The target was a chalcone isomerase domain-containing protein from Sphingomonas.

Target sequence: MLGLLIAASVAASNPGWAKFSRQTIGIGPTVTIGRFDEKGTKRSIHWFRFQEDVRVQKDKARTLWADSRNCPAVRTALDALSDVRFGVQAPPDRNDGPVVIQLDGVGYTFENRLAFGPGKEIVSIYARERSPLAIWIDATLDGLKPCWSETAPEQ

Starting minibinder: MSMTEIRKYQNLKFIFEYKDNIINTSIYGNADPDSDEYYLIASAKIEVDSEEDALEVMEGFPKEFVKRFISD

Every structure and every effect on binding described here was predicted by computer, not measured.

## Mutant 1: V48→A + F61→P

The binder's loop residue V48 grazed target P118 and G119, while its helical F61 packed against target E121 and V123. The modelled interface deteriorated sharply, and no reliable pose emerged. Proline lacks a backbone NH and may have disrupted the helix, though V48→A was not tested separately.

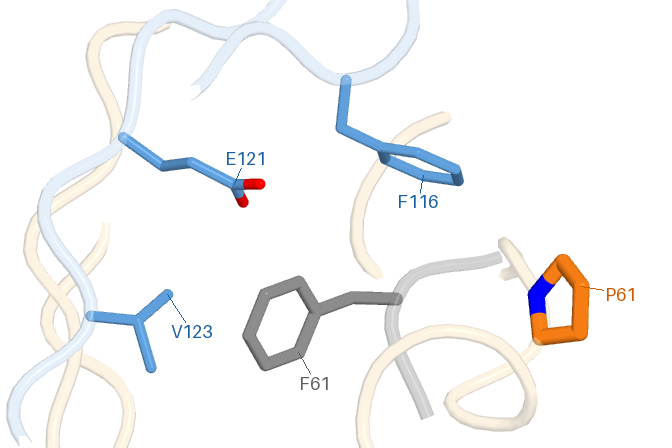
F61→P, overlaid on the earlier pose near target F116, E121 and V123, with the old side chain gray, the new one orange and target residues blue. Each close-up shows one of several predicted models, with close polar atoms joined by dashes; the text follows the consensus of the predictions, so the two can differ.

## Mutant 2: I46→V + F61→P

I46, on the binder's fourth strand, lay against target G119 and E121, and F61 against E121 and V123. This pair was predicted to diminish binding. Again the binder could not be placed with confidence, making the shared proline the likelier cause.

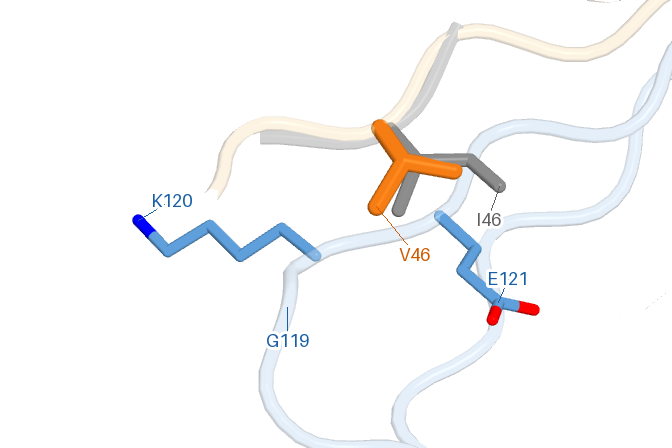
I46→V beside target G119, K120 and E121.

## Mutant 3: L12→F + I46→V + R68→Q

Binder L12 brushed target V88, and I46 touched G119 and E121. The helical R68 rested on target L114, hydrogen-bonded to the A115 backbone and formed a salt bridge with E121. Predicted binding was essentially unchanged.

V46 kept its contacts, Q68 kept only L114, and F12 found no lasting partner. Hydrogen bonds to target R85 and F86 also disappeared. Valine at 46 and the loss of the salt bridge both seemed tolerable.

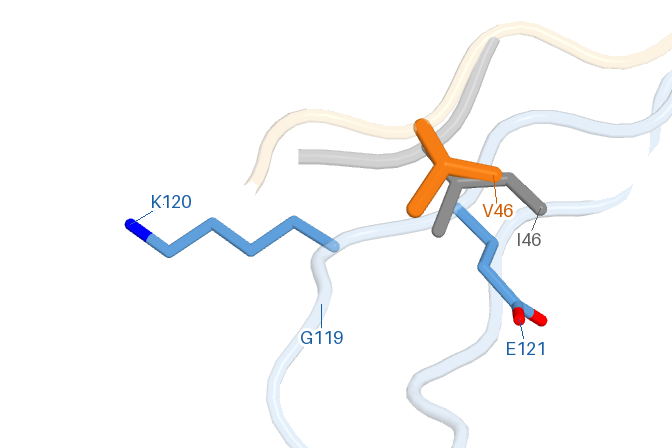
I46→V with target G119, K120 and E121.

## Mutant 4: A42→R + E64→D

The binder's strand residue A42 sat against target I125, and its helical E64 against F116. The mutations were expected to hurt badly, and they left no credible pose. Arginine may have been too bulky for alanine's place, although aspartate also favors helices less than glutamate does.

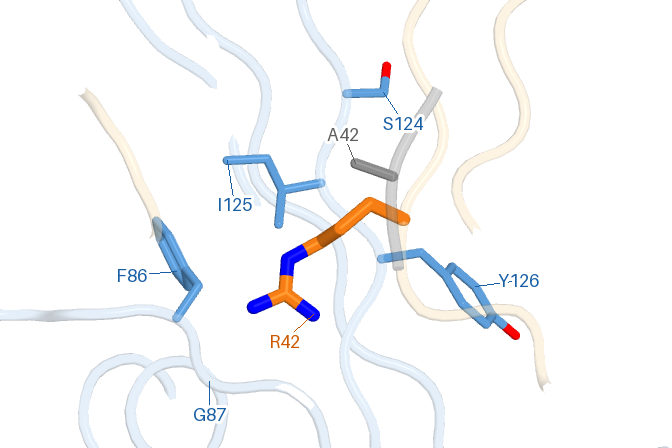
A42→R near target F86, S124, I125 and Y126.

## Mutant 5: I41→R + E47→Q + E56→N

Binder I41 packed against target V88 and paired its backbone with Y126. E47 paired likewise with K120, and the helical E56 touched P118. The modelled interface deteriorated, with the binder's placement uncertain. Putting a charge against the nonpolar V88 was one plausible cause.

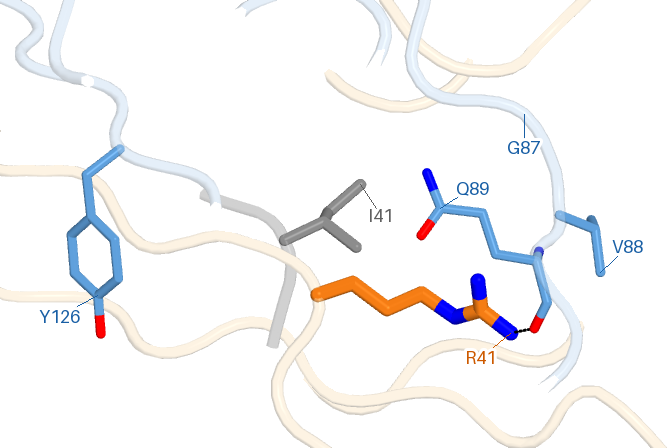
I41→R near target V88, Q89 and Y126.

## Mutant 6: F65→Y

F65 projected from the binder's helix onto target V123 and I125. Adding a hydroxyl was predicted to diminish binding.

Y65 only grazed target F86 and V123, and binder F61 shifted from E121 and V123 to F116. This greasy patch probably offered no partner for a polar group.

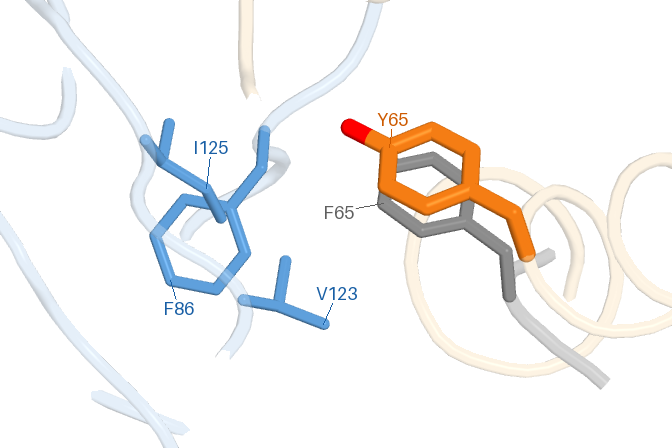
F65→Y among target F86, V123 and I125.

## Mutant 7: G29→K + F69→Y + S71→D

Binder G29, on the third strand, skimmed target V88. F69, late in the helix, paired its backbone with F86 and packed among F86, N112, L114, V123 and I125. The backbone of S71 hydrogen-bonded to target R85. Overall, the modelled interface held level.

K29 hydrogen-bonded to the target's G87 backbone and Y69 to N112, but the bonds to F86 and R85 vanished. Gains and losses may have cancelled.

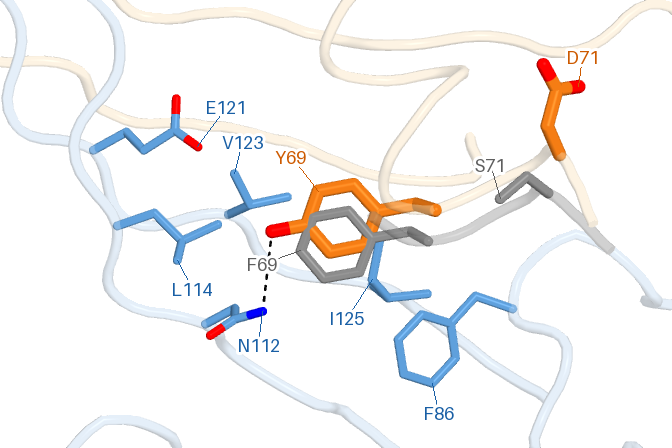
F69→Y + S71→D near target F86, N112, L114, V123 and I125.

## Mutant 8: A42→W + K45→E + R68→H

Binder A42 touched target I125, K45 paired its backbone with I122, and R68 engaged L114, A115 and E121. A steep fall in binding was predicted, and no dependable pose was found. Crowding at 42 was again a suspect, alongside the charge reversal at 45.

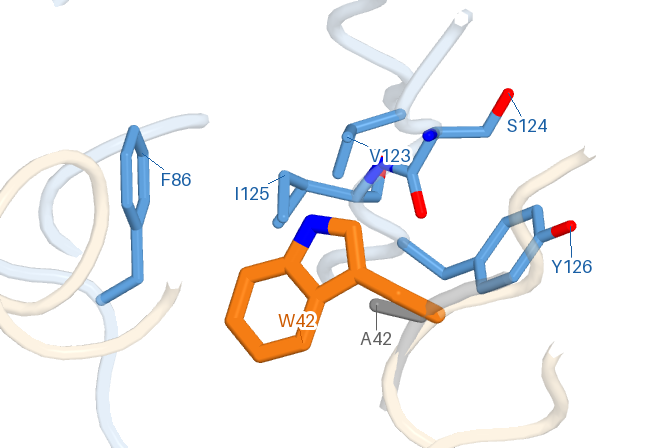
A42→W, overlaid on the earlier pose near target F86, V123 and I125.

## Mutant 9: F69→Y

Binder F69, nestled among target F86, N112, L114, V123 and I125, was now mutated alone. This was predicted to boost binding, and the mutant became the running best.

Y69 retained the backbone bond to F86 and the packing against F86, V123 and I125, while adding a hydrogen bond to N112. Binder F65 lost touch with I125. Unlike at 65, the hydroxyl had a polar partner, which probably explained the gain.

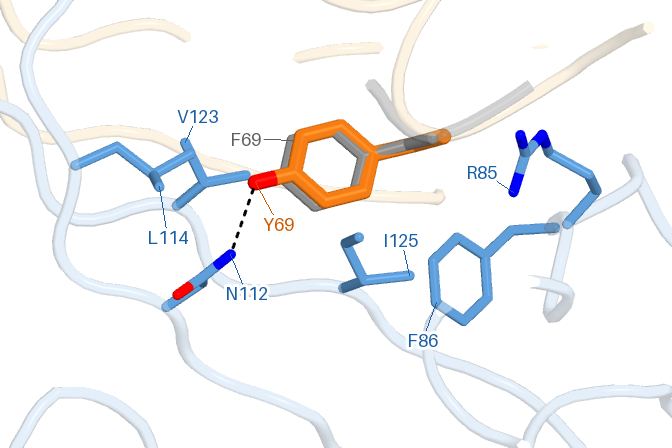
F69→Y with target F86, N112, V123 and I125.

## Mutant 10: R68→A + Y69→K

In the running best, binder R68 leaned on target L114, and Y69 engaged F86, N112, V123 and I125. The modelled interface deteriorated severely.

A68 still reached L114, but K69 held no stable contact, and the binder shifted, bringing its I70 onto target L81 and F110. Replacing a ring with a charge in a largely hydrophobic site was the likelier cause.

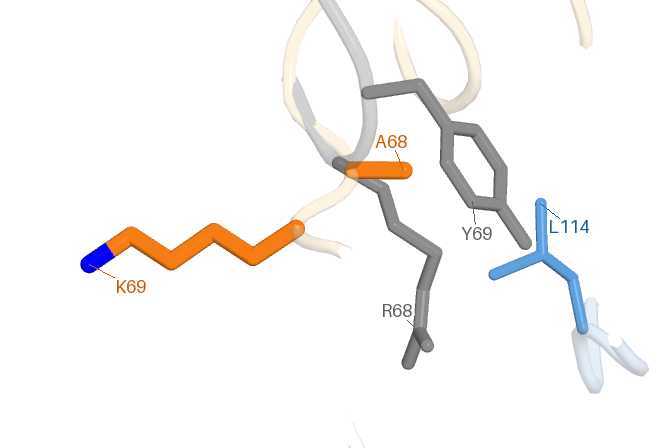
R68→A + Y69→K near target L114, with the old binder overlaid on the new pose.

## Mutant 11: N30→V

N30, in a binder loop, made only glancing contact with target V88. Valine here was expected to hurt.

V30 touched just as lightly, while binder A31 and I41 both lost their packing on V88. Asparagine can adopt backbone angles that valine disfavors, so the loop may have been strained.

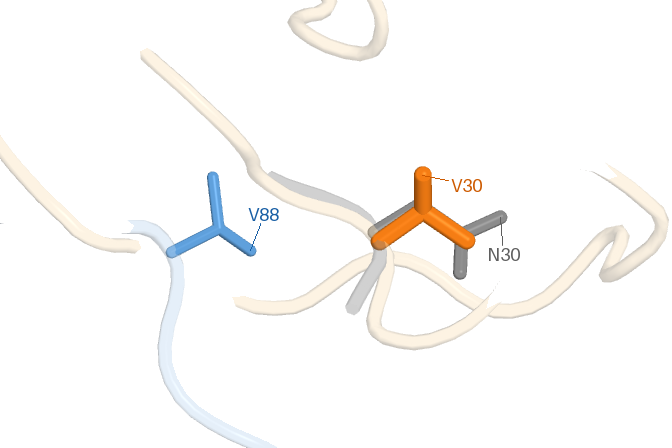
N30→V beside target V88.

## Mutant 12: A31→V + K45→R + F61→Y

The binder's loop residue A31 touched target V88 and A90, K45 paired with I122, and F61 now lay against F116 and V123. The modelled interface improved, and all three mutations joined the running best.

V31 contacted V88 and R45 preserved the backbone pairing. Y61 packed against F116 and E121 and hydrogen-bonded to the latter, though binder F65 lost V123. The new bond may have helped, but no mutation was isolated.

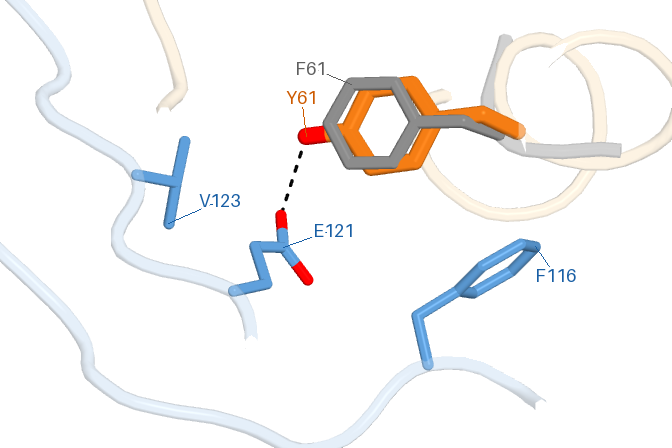
F61→Y among target F116, E121 and V123.

## Mutant 13: S43→T + R68→M

Binder S43 paired its backbone with target S124, and both touched and hydrogen-bonded to Y126. In this model, R68 engaged target L114, A115 and E121. The combination was expected to help, and it became the running best.

T43 kept all of serine's contacts, whereas M68 retained only L114. The contacts alone did not explain the gain. Threonine's preference for strands or methionine's nonpolar fit against leucine might have contributed.

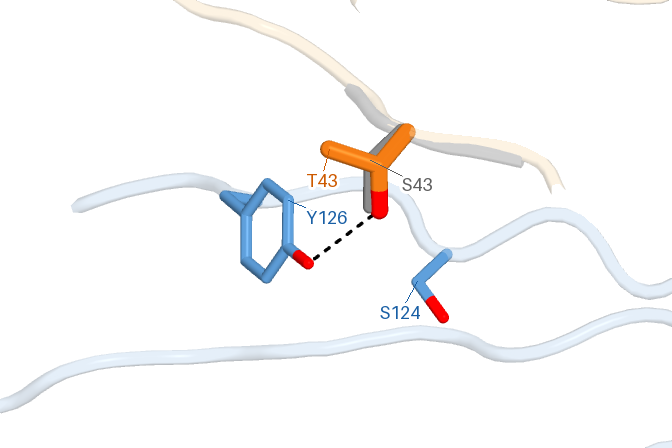
S43→T beside target S124 and Y126.

## Mutant 14: N30→D + E47→F

Binder N30 brushed target V88, and E47 paired its backbone with K120. These mutations were predicted to diminish binding greatly.

F47 kept the pairing and added packing against target I122. However, D30 had no persistent contact, V31 lost V88 and A90, and binder Y39 lost A90. A disturbed loop may have outweighed the added packing.

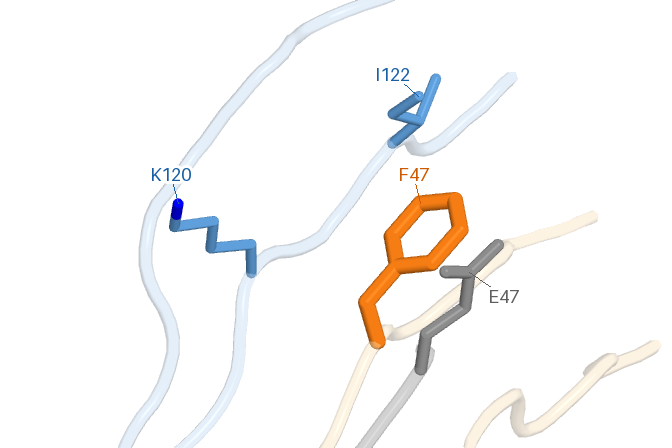
E47→F near target K120 and I122.

## Mutant 15: N30→Y + A42→Q + I46→R

Binder N30 lay lightly against target V88, A42 against I125, and I46 against G119 and E121. The modelled interface deteriorated drastically, and no trustworthy pose remained. Any of the three could have been responsible, though every mutant that enlarged A42 had ended this way.

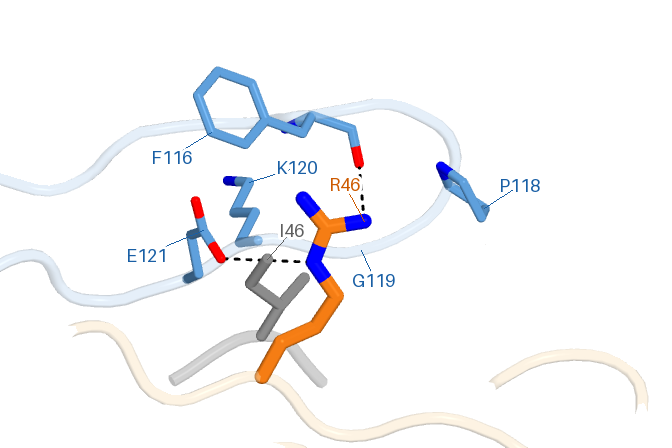
I46→R near target F116, G119 and E121.

## Mutant 16: G29→K

Binder G29, which barely reached target V88, was mutated by itself. Lysine was expected to hurt.

K29 again hydrogen-bonded to the target's G87 backbone, but binder V31 lost V88 and A90, and Y39 lost A90. The bond apparently did not repay the lost packing. A similar cost may have masked the benefit of F69→Y in mutant 7.

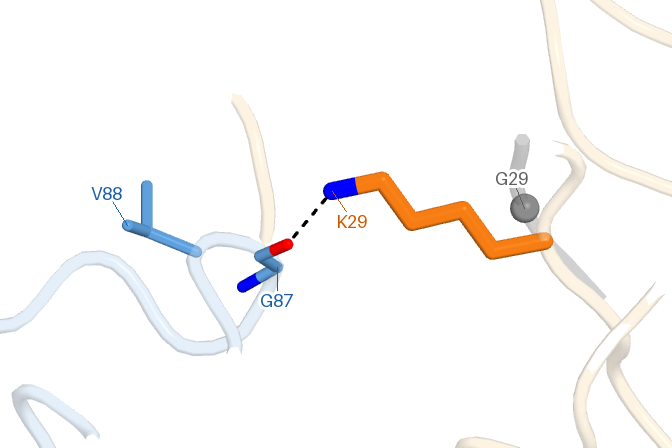
G29→K beside target G87 and V88.

## What the predictions favor

Mutant 13 was the best overall, carrying A31→V + S43→T + K45→R + F61→Y + R68→M + F69→Y. Its modelled interface was confident and much improved over the start.

Final sequence: MSMTEIRKYQNLKFIFEYKDNIINTSIYGNVDPDSDEYYLIATARIEVDSEEDALEVMEGYPKEFVKMYISD

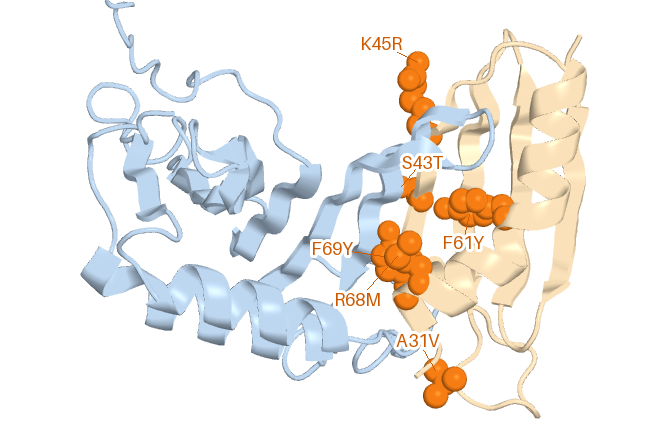
The final complex, with the target pale blue, the binder pale orange and the mutated side chains as orange spheres.

The predictions favored a binder strand whose positions 41, 43, 45 and 47 paired through their backbones with target Y126, S124, I122 and K120. The best design had nonpolar side chains at 41 and 46, alanine at 42 and 44, and threonine at 43. Binder V31, Y39 and I41 covered the target loop around V88 and A90.

On the binder's helix, the predictions favored aromatic rings, with hydroxyls only where the target offered a partner: tyrosine at 69 for N112, probably tyrosine at 61 for E121, and phenylalanine at 65. Position 68 did not need its salt bridge, and methionine served against target L114.

Changes at binder 29 and 30 that loosened packing on V88 were disfavored. So, on the evidence of combined mutants only, were proline at 61, larger residues at 42, and positive charges at 41 or 69.